Target, the flagellar protein FliT from Aeromonas (possibly one domain of it): MTMAATSLVITDLASQLAANTDLLQHAVNNTDLTEATQLMSERTGILQQIVHISNHLPSPMSADIKGALQQLVEHYLPIEQRLQVQARQQQAEVADQLAKLQRGSKASYAYQRHARN
Starting binder, a nanobody (VHH) of 119 residues: QVKLQESGGGLVQPGESLTLSCAVSVRNFSTIALGWYRQAPGKQREMVASINAIGITIYLDSVKGRFTVSRDNTKNTVKLQMNSLKPEDTAIYYCNAYVYYGTRRYDYWGQGTQVTVSS

A model of the two together, with the target as the first chain:
Amino acid sequence: MTMAATSLVITDLASQLAANTDLLQHAVNNTDLTEATQLMSERTGILQQIVHISNHLPSPMSADIKGALQQLVEHYLPIEQRLQVQARQQQAEVADQLAKLQRGSKASYAYQRHARN
Amino acid sequence: QVKLQESGGGLVQPGESLTLSCAVSVRNFSTIALGWYRQAPGKQREMVASINAIGITIYLDSVKGRFTVSRDNTKNTVKLQMNSLKPEDTAIYYCNAYVYYGTRRYDYWGQGTQVTVSS
Repeated sequence: MTMAATSLVITDLASQLAANTDLLQHAVNNTDLTEATQLMSERTGILQQIVHISNHLPSPMSADIKGALQQLVEHYLPIEQRLQVQARQQQAEVADQLAKLQRGSKASYAYQRHARN
Repeated sequence: QVKLQESGGGLVQPGESLTLSCAVSVRNFSTIALGWYRQAPGKQREMVASINAIGITIYLDSVKGRFTVSRDNTKNTVKLQMNSLKPEDTAIYYCNAYVYYGTRRYDYWGQGTQVTVSS
């Protein structure tokens, strides 16, 4: 991969990540768990491409390109971690509410069966 | 709608400086990638400099150390400071923005501004 081609790929991936981050923050803020899950999956693909390029840079690679990749990771990794935590907390809250409804339903059903005896 | 308008081109002598500016009309300016391209007569358009949403810059090798790209997210502008200009820098300079909507990339271009460096 040439330096010019590598520069264009880095710029493109950074743009994809910026757009994804904006959409993911919006989905999390609106508690849209389906959209947030989809956006996190797409985001993982973008981050994997960044890691792949970082691990397969030619030996005589410009320090500017390595620095650009490092800045990209340093900026977006904490955002990723924060958004994942928020989404998991929202999912756990929904799961807990469903479990409470399921337990209430089982207790009601068991009571009705017992009372008919 | 994305609209781009360049300014600051002109005729200068070798060794002189120019500052190009591009006003960008877009809703989410802080999230888009911006760049400067140039095209000399009979040549293909080439990227000169780019700056992403977090301020990471990339330059054409022949302009490194002479040109500086910057963005102002409060004024929605991107600038190209061109120092130590050479005759080979003569070209039409275009401001570029590109945006992803989902997985689709959209490129937007200004009309261009002429930079002429003559002895």

FliT is known as a chaperone of the flagellar export system. The site is a helical surface that mixes greasy and charged patches. Ser7 to Leu23 of the target form one stretch, Glu35 to Glu42 a second, and Asp64 to Tyr76 a third. Residues are numbered sequentially along each chain, not by an antibody scheme.

The starting nanobody meets this surface mostly with two loops. In CDR2, Asn52 rests on the target's Ala14, Ile54 on Leu72, His75 and Tyr76, Ile56 on Ala68, Gln71 and Leu72, and Ile58 on Ser7. In CDR3, Tyr98 and Tyr100 cover the stretch from Thr11 to Gln16, and Arg105 forms a salt bridge with Asp12. Lys64, in the framework, pairs with the target's Asp64.

Every structure and every effect on binding described here comes from a prediction model's scoring of the interface; none has been measured. Each step applies its substitutions to the parent, the best design so far, which at first is the starting nanobody.

## Step 1: Ile58Asn and Tyr98His

Problem: In the parent, Ile58 of CDR2 sits against the target's Ser7, and Tyr98 of CDR3 lies over Thr11, Asp12 and Ser15. Characterise the effect of Ile58Asn with Tyr98His on binding to the target.

Solution: Binding is predicted to suffer, and the parent stays. The model does not settle on a reliable placement, so no new contacts can be read. One possible reason is that asparagine puts a polar amide where a nonpolar side chain had been, though the two substitutions are not separated.

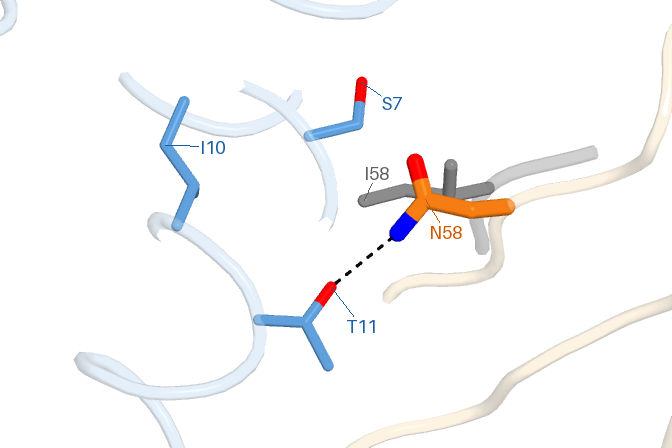
Close-up of Ile58Asn with FliT Ser7, Ile10 and Thr11; the old side chain is gray, the new one orange and the target's residues blue. In every panel, a dashed line is a polar contact in that particular model; the text goes by what most predictions agree on, which may be fewer bonds.

## Step 2: Asn28Lys and Ile54Trp

Problem: Asn28 of CDR1 makes only slight contact with the target's Asp22, while Ile54 of CDR2 is buried against Leu72, His75 and Tyr76. What is the expected affinity change for the Asn28Lys, Ile54Trp variant?

Solution: A large decrease is predicted, and the parent is kept. Again the modelled complex is too uncertain to show what the new side chains touch. Tryptophan is much bulkier than isoleucine and may not fit in its place, but the lysine could also contribute.

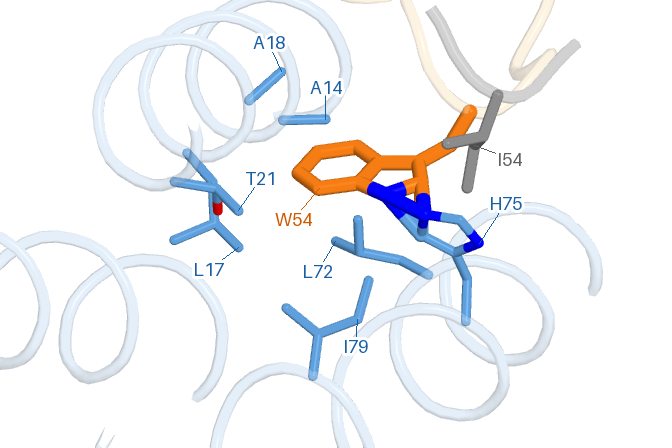
Close-up of Ile54Trp with FliT Ala14, Leu17, Ala18, Thr21, Leu72, His75 and Ile79.

## Step 3: Ile58Val and Tyr98Lys

Problem: The same two positions as in step 1 change, this time to valine and lysine. Ile58 touches the target's Ser7; Tyr98 covers Thr11, Asp12 and Ser15. Does Ile58Val with Tyr98Lys impair binding of this binder to the target?

Solution: No; predicted binding is left about intact, and without a gain the parent remains. Val58 keeps the contact with Ser7, probably because it is also nonpolar and only slightly smaller. Lys98 has no lasting contact with the target. Elsewhere, the binder's Asn28 gains a hydrogen bond to Asp22, while Ile56 loses Leu72.

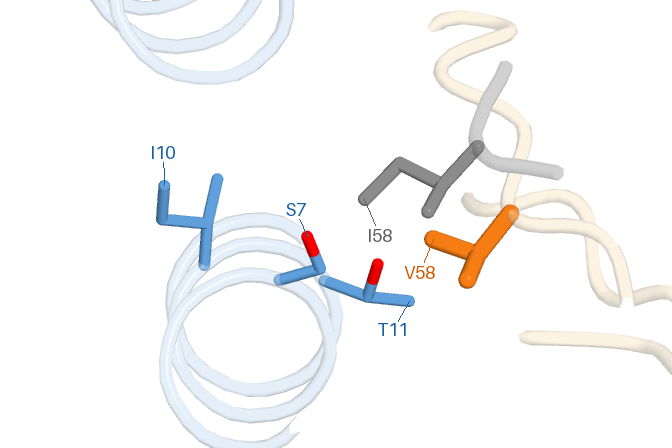
Close-up of Ile58Val with FliT Ser7, Ile10 and Thr11.

## Step 4: Ile56Trp and Tyr98Gln

Problem: Ile56, in the middle of CDR2, lies on the target's Ala68, Gln71 and Leu72, and Tyr98 holds its place over Thr11, Asp12 and Ser15. Is Ile56Trp, paired with Tyr98Gln, a gain-of-affinity substitution?

Solution: No, affinity is predicted to be about unchanged, so the parent stands. The binder shifts on the surface. Trp56 reaches Ile10, Ala68 and Leu72 and hydrogen-bonds to Gln71, and the binder's Asn28 bonds to Asp22. Against that, Gln98 has no steady partner, Asn52 leaves Ala14, and the salt bridge from Lys64 to the target's Asp64 is lost. Gains and losses may simply offset each other.

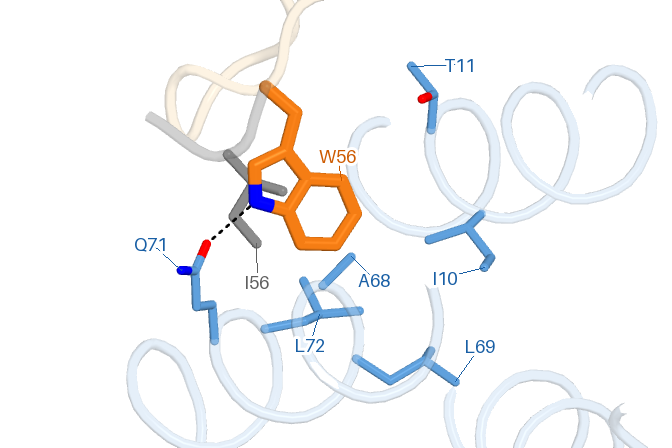
Close-up of Ile56Trp with FliT Ile10, Thr11, Ala68, Leu69, Gln71 and Leu72.

## Step 5: Ile54Thr and Ile58Gln

Problem: Two CDR2 isoleucines change together: Ile54, set against the target's Leu72, His75 and Tyr76, and Ile58, set against Ser7. Characterise the effect of Ile54Thr with Ile58Gln on binding to the target.

Solution: Binding is predicted to suffer badly, and the parent is unchanged. No dependable arrangement emerges from which to read contacts. Both replacements are more polar than isoleucine, which may cost the loop its nonpolar contact; the pair does not show which matters more.

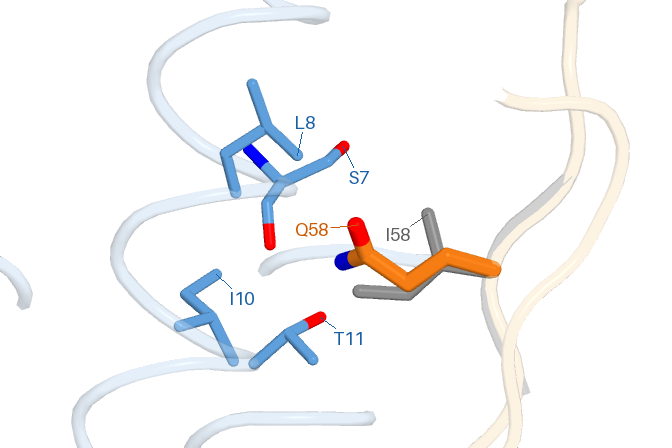
Close-up of Ile58Gln, the variant laid onto the earlier design's pose, with FliT Ser7, Leu8, Ile10 and Thr11.

## Step 6: Asn52Lys and Tyr98Trp

Problem: Asn52 of CDR2 rests on the target's Ala14, and Tyr98 of CDR3 on Thr11, Asp12 and Ser15. What is the expected affinity change for the Asn52Lys, Tyr98Trp variant?

Solution: A large decrease is predicted, so the parent carries on. The model gives no trustworthy placement of either new side chain. Lysine brings a long, charged chain to a spot beside a small alanine, which is a possible cause, but the larger ring at position 98 cannot be ruled out.

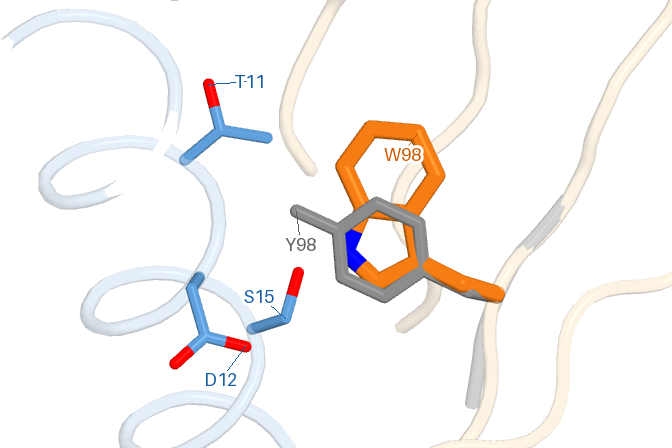
Close-up of Tyr98Trp, the variant laid onto the earlier design's pose, with FliT Thr11, Asp12 and Ser15.

## Step 7: Ser50Asn and Tyr100Lys

Problem: Ser50 of CDR2 only grazes the target's Thr11. Tyr100 of CDR3 does more, with a hydrogen bond to Asp12 and contact with Asp12, Ser15 and Gln16. Does Ser50Asn with Tyr100Lys impair binding of this binder to the target?

Solution: Yes, binding is predicted to be impaired, and the parent is retained. The new contacts cannot be resolved with confidence. Lysine could in principle attract Asp12, but it lacks the aromatic ring that covers Ser15 and Gln16, and that may be the greater loss.

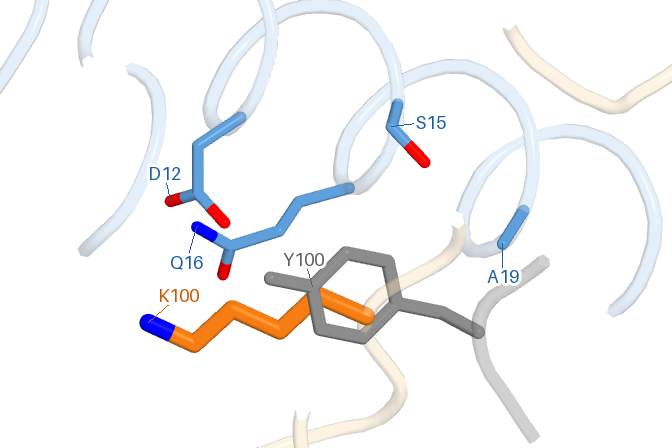
Close-up of Tyr100Lys with FliT Asp12, Ser15, Gln16 and Ala19.

## Step 8: Tyr98Gln and Tyr100His

Problem: Both CDR3 tyrosines are replaced. Tyr98 covers the target's Thr11, Asp12 and Ser15; Tyr100 hydrogen-bonds to Asp12 and covers Asp12, Ser15 and Gln16. Is Tyr98Gln with Tyr100His a gain-of-affinity pair?

Solution: No, affinity is predicted to stay about the same, and the parent does not change. Gln98 makes only glancing contact with the three residues that Tyr98 covered. His100 gives up Asp12 but still lies on Ser15 and Gln16, perhaps because it too has a flat aromatic ring.

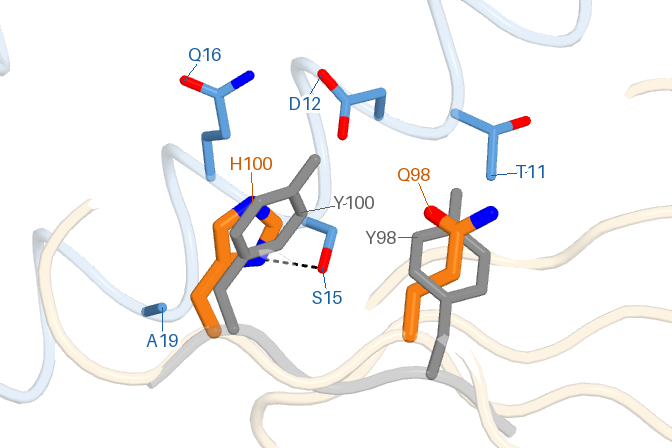
Close-up of Tyr100His and Tyr98Gln with FliT Thr11, Asp12, Ser15, Gln16 and Ala19.

## Step 9: Tyr98Lys

Problem: Here Tyr98 is changed alone, from a ring lying on the target's Thr11, Asp12 and Ser15 to a flexible charged chain. Characterise the effect of Tyr98Lys on binding to the target.

Solution: Binding is predicted to suffer, and the parent holds. The placement is uncertain, so the contacts explain little. In step 3 the same lysine, accompanied by Ile58Val, leaves the prediction about level, so the cost of Lys98 seems to depend on its surroundings.

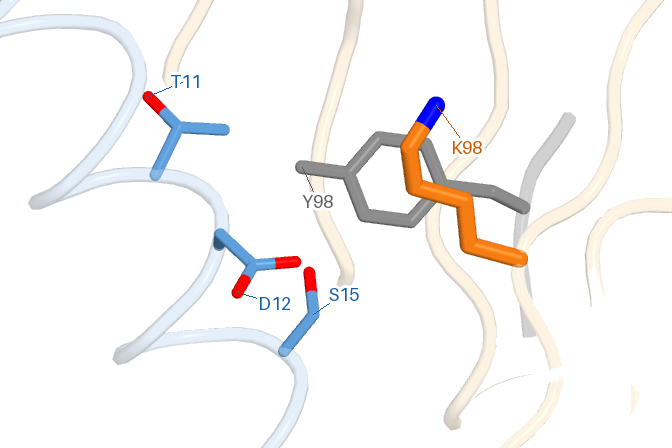
Close-up of Tyr98Lys with FliT Thr11, Asp12 and Ser15.

## Step 10: Ser50Gly and Tyr100Arg

Problem: Ser50 just grazes the target's Thr11, and Tyr100 is bonded to Asp12 and seated on Asp12, Ser15 and Gln16. What is the expected affinity change for the Ser50Gly, Tyr100Arg variant?

Solution: None to speak of is predicted, and the parent stays in place. The binder, however, adopts a different pose. Arg100 now forms a salt bridge with the target's Glu93, a natural match of opposite charges, and Gly50 comes only marginally near Leu101. The level result therefore does not show that arginine suits the original site.

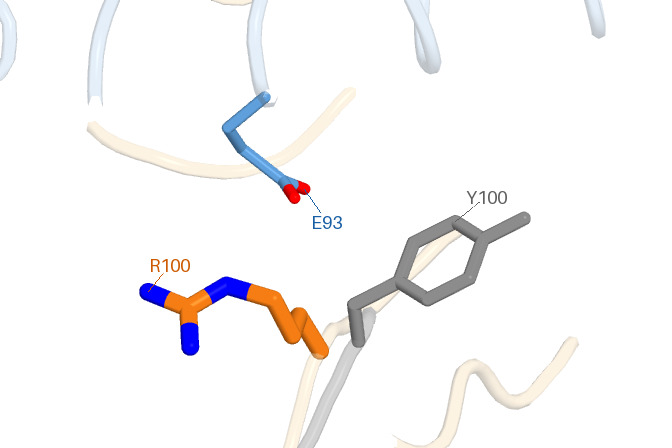
Close-up of Tyr100Arg, the old binder laid onto the new pose, with FliT Glu93.

## Step 11: Ile56Tyr and Tyr98Thr

Problem: Ile56 lies on the target's Ala68, Gln71 and Leu72, and Tyr98 on Thr11, Asp12 and Ser15. Does Ile56Tyr with Tyr98Thr impair binding of this binder to the target?

Solution: No; predicted binding is left about intact, though not improved, so the parent remains. Tyr56 keeps only Ala68, Thr98 finds no steady partner, and Asn52 lets go of Ala14. The binder's Asn28 gains a hydrogen bond to Asp22, which may make up part of the loss.

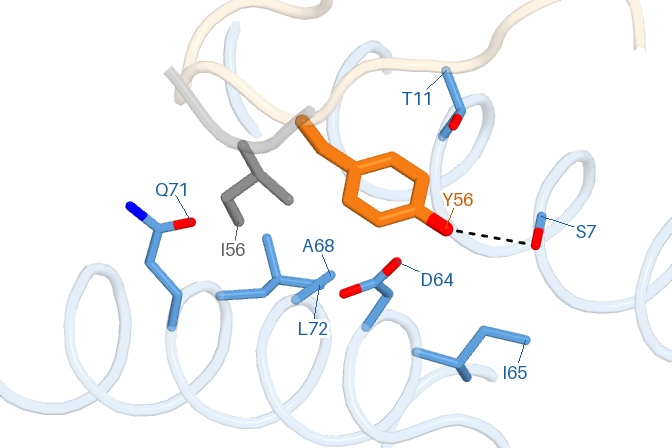
Close-up of Ile56Tyr with FliT Ser7, Thr11, Asp64, Ile65, Ala68, Gln71 and Leu72.

## Step 12: Ile54His

Problem: Ile54 is changed alone. In the parent it sits against the target's Leu72, His75 and Tyr76. Is Ile54His a gain-of-affinity substitution?

Solution: Yes, affinity is predicted to improve, and this variant becomes the parent. His54 touches Ala18, Thr21, His75 and Tyr76 and hydrogen-bonds to Asp22 and Tyr76. A likely reason is that its ring can pack and hydrogen-bond at once. The pose also shifts: the binder's Met47 reaches Leu8 and Thr11, and the side chain of Asn52 bonds to the backbone of Ala14, while Ile56 loses Ala68 and Tyr98 loses Asp12.

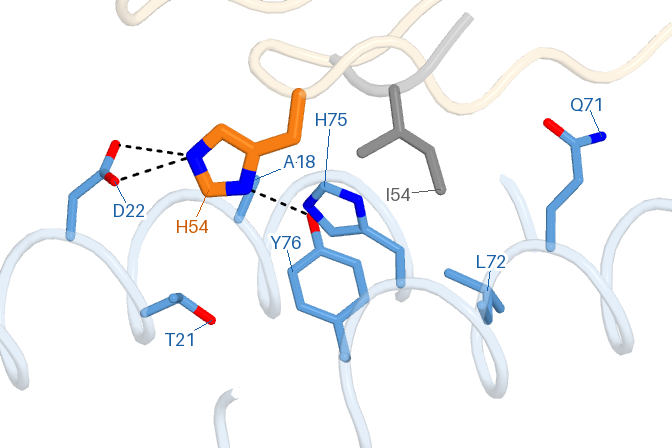
Close-up of Ile54His with FliT Ala18, Thr21, Asp22, Gln71, Leu72, His75 and Tyr76.

## Step 13: Thr103Leu

Problem: Thr103, in CDR3, has no steady contact with the target in the new parent. Characterise the effect of Thr103Leu on binding to the target.

Solution: Binding is predicted to suffer badly, and the parent with His54 is kept. The model finds no reliable placement, and since Thr103 has no lasting partner to lose, the contacts do not explain the size of the drop.

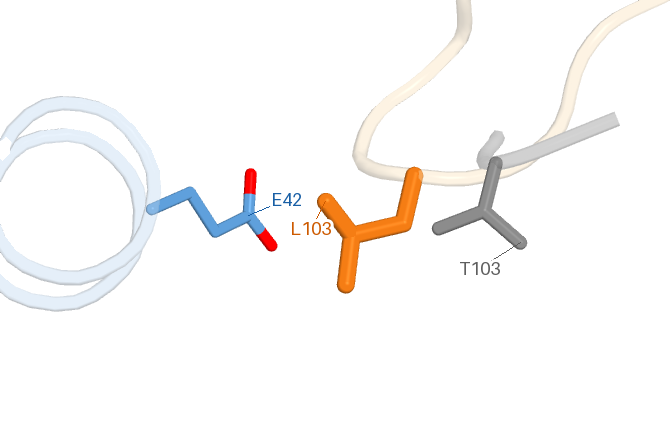
Close-up of Thr103Leu with FliT Glu42.

## Step 14: Asn52Val and Thr103Leu

Problem: Leu103 returns, now with a change at Asn52, which in this parent touches the target's Ala14, hydrogen-bonds to that residue's backbone and bonds to Tyr76. Thr103 still lacks a steady contact. What is the expected affinity change for the Asn52Val, Thr103Leu variant?

Solution: A decrease is predicted, and the parent stays. Val52 lies on Thr11 and Ala14 without the hydrogen bonds, and Leu103 lies on Glu42, a poor match if a greasy chain is set against a charged one. The binder's Thr31 gains Asp22, but Met47 and Ser50 lose Thr11, and His54 loses Ala18.

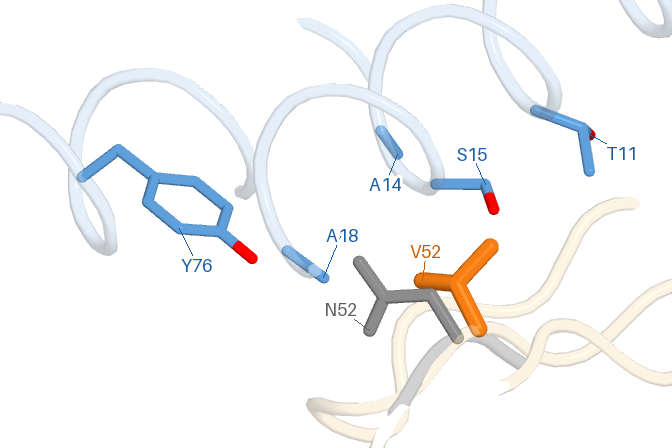
Close-up of Asn52Val with FliT Thr11, Ala14, Ser15, Ala18 and Tyr76.

## Step 15: Asn52Val and Gly102His

Problem: Asn52Val appears again, with a different partner. Asn52 holds the target's Ala14 and Tyr76 as before, while Gly102 of CDR3 has no steady contact. Does Asn52Val with Gly102His impair binding of this binder to the target?

Solution: No, it is predicted to improve binding greatly, and the variant becomes the parent. His102 hydrogen-bonds to Glu35 and Glu42 and rests on Gln38, Leu39 and Glu42; a polar ring that can carry positive charge plausibly suits this acidic patch. Val52 touches Thr11. As the pose shifts, the binder's Asn28 bonds to Asp22, Thr31 meets Asp22 and Tyr100 meets Asp12, while Met47 and Ser50 lose Thr11 and His54 loses Ala18. The two substitutions are not tested apart, so the credit is shared.

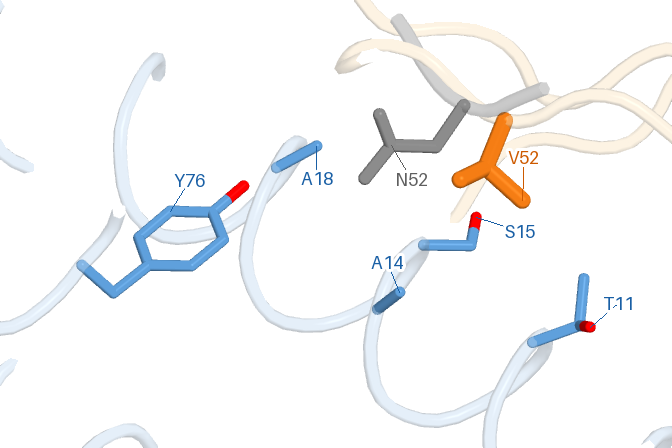
Close-up of Asn52Val with FliT Thr11, Ala14, Ser15, Ala18 and Tyr76.

## Step 16: Thr31Ile and His54Ile

Problem: Thr31 of CDR1 touches the target's Asp22. His54 lies on Ala14, Leu72, His75 and Tyr76, with a hydrogen bond to Tyr76; the substitution restores the original isoleucine there. Is Thr31Ile with His54Ile a gain-of-affinity pair?

Solution: Yes, affinity is predicted to improve, and the pair is carried forward in a new parent. Ile31 spreads over Ala18, Ala19 and Asp22, as might be expected of a larger, nonpolar side chain beside alanines. Ile54 sits on Leu72, His75 and Tyr76. The binder's Ile58 adds Leu8 and Thr11, and Tyr98 gains a hydrogen bond to Ser15. Neither substitution can claim the gain alone.

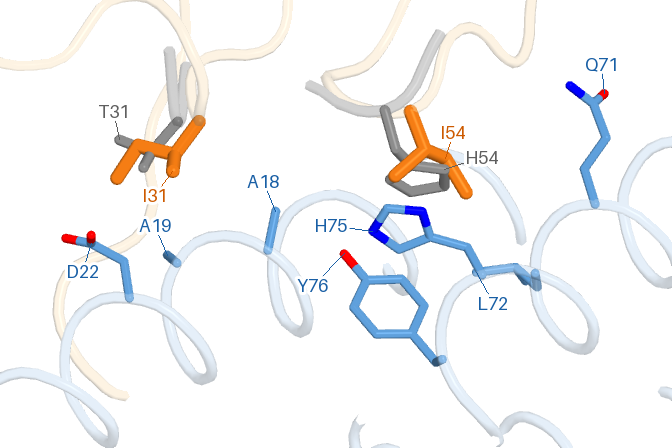
Close-up of His54Ile and Thr31Ile with FliT Ala18, Ala19, Asp22, Gln71, Leu72, His75 and Tyr76.

## Step 17: Ile31Met and Tyr101Arg

Problem: Ile31 covers the target's Ala18, Ala19 and Asp22, and Tyr101 of CDR3 lies on Leu23. Characterise the effect of Ile31Met with Tyr101Arg on binding to the target.

Solution: Binding is predicted to suffer, and the parent is retained. Met31 keeps only Asp22, and Arg101 has no steady contact, perhaps because a charged chain gains little from nonpolar Leu23. The binder's Tyr37 and Met47 pick up Leu8, and Met47 also Ser7, but Ile58 loses Leu8 and Thr11, and Tyr98 loses its bond to Ser15.

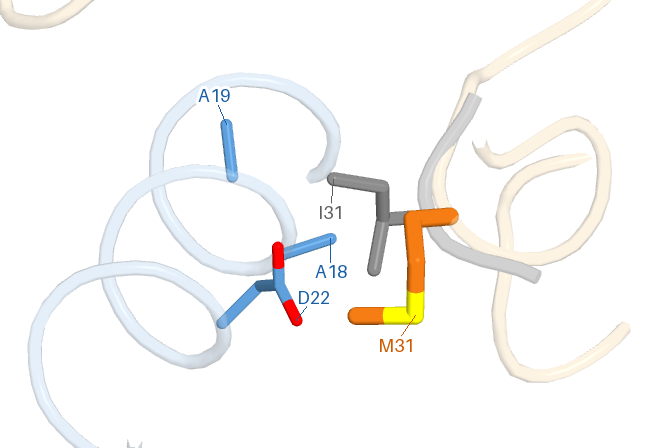
Close-up of Ile31Met with FliT Ala18, Ala19 and Asp22.

## Step 18: Gly55Thr and Thr103His

Problem: Gly55 of CDR2 comes only slightly into contact with the target's Gln71, and Thr103 now lies on Glu42. What is the expected affinity change for the Gly55Thr, Thr103His variant?

Solution: A large decrease is predicted, and the parent stands. No dependable pose is found, and the parent's modest contacts at these positions do not account for so large a loss.

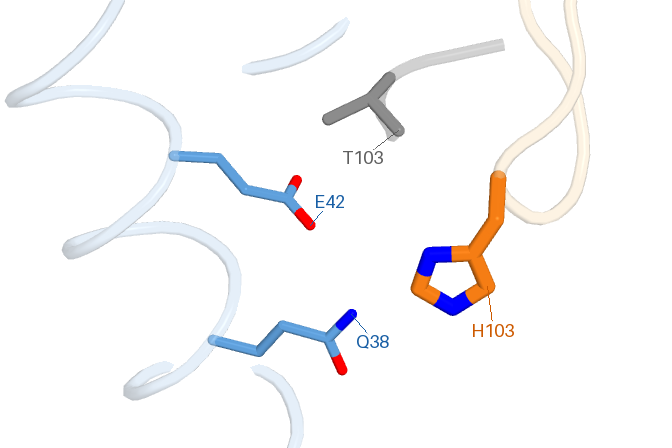
Close-up of Thr103His, the variant laid onto the earlier design's pose, with FliT Gln38 and Glu42.

## Step 19: Ile31Val and Tyr100Gln

Problem: Ile31 covers the target's Ala18, Ala19 and Asp22. Tyr100 hydrogen-bonds to Asp12 and lies on Asp12, Ser15 and Gln16. Does Ile31Val with Tyr100Gln impair binding of this binder to the target?

Solution: Yes, binding is predicted to be impaired, and the parent is not replaced. Gln100 does well on paper, bonding to Asp12 and Ser15 and touching Ser15, Gln16 and Ala19. Val31, one carbon shorter, keeps only Asp22, which may be part of the cost. As in step 17, Ile58 loses Leu8 and Thr11 and Tyr98 its bond to Ser15, while Tyr37 and Met47 gain Leu8 and Met47 gains Ser7.

## The best design

The best design overall is the parent set in step 16. It differs from the starting nanobody by Thr31Ile, Asn52Val and Gly102His, and is predicted to bind far better.

Final binder: QVKLQESGGGLVQPGESLTLSCAVSVRNFSIIALGWYRQAPGKQREMVASIVAIGITIYLDSVKGRFTVSRDNTKNTVKLQMNSLKPEDTAIYYCNAYVYYHTRRYDYWGQGTQVTVSS

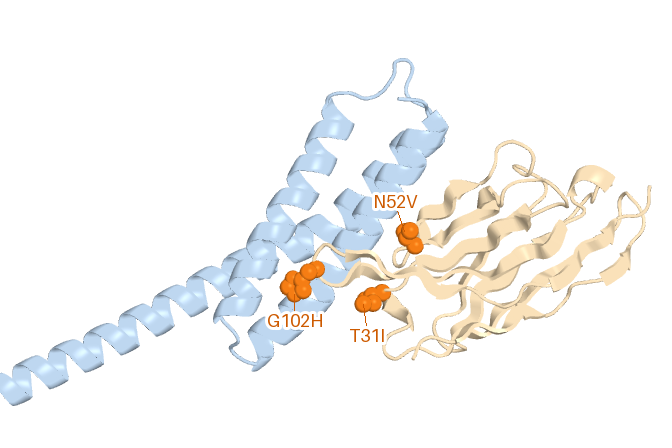
The whole final complex, with the target pale blue, the binder pale orange and the side chains that differ from the start as orange spheres.

## What this target wants from a binder

The predictions favor a nonpolar CDR2 on FliT's helices. Position 58 wants a branched nonpolar side chain: valine is tolerated, while both variants with a polar amide there fare worse, each alongside another change. Position 54 accepts isoleucine or histidine against Leu72, His75 and Tyr76; the variants with tryptophan or threonine do badly, again in pairs. Position 56 is more forgiving, since tryptophan and tyrosine roughly hold level. Valine at 52 belongs to the best design but also to a weaker one, so its value depends on its partners.

In CDR1, isoleucine at 31 appears to suit Ala18 and Ala19. Methionine and valine each lose those contacts, though never as lone substitutions.

In CDR3, histidine at 102 looks well matched to Glu35 and Glu42, although it is tested only with Val52. An aromatic side chain at 100 is the safer choice over Ser15 and Gln16: histidine roughly holds level, lysine and glutamine accompany losses, and arginine goes with a different pose. Tyrosine at 98 is useful but often replaceable. Tyrosine at 101 suits Leu23, and arginine there keeps no contact. Threonine at 103 is best left alone, as every variant that changes it is predicted to be worse, for reasons the contacts do not show.

Finally, Lys64 and Arg105 supply positive charge to the target's Asp64 and Asp12. Neither is ever substituted, so keeping them is prudent rather than proven.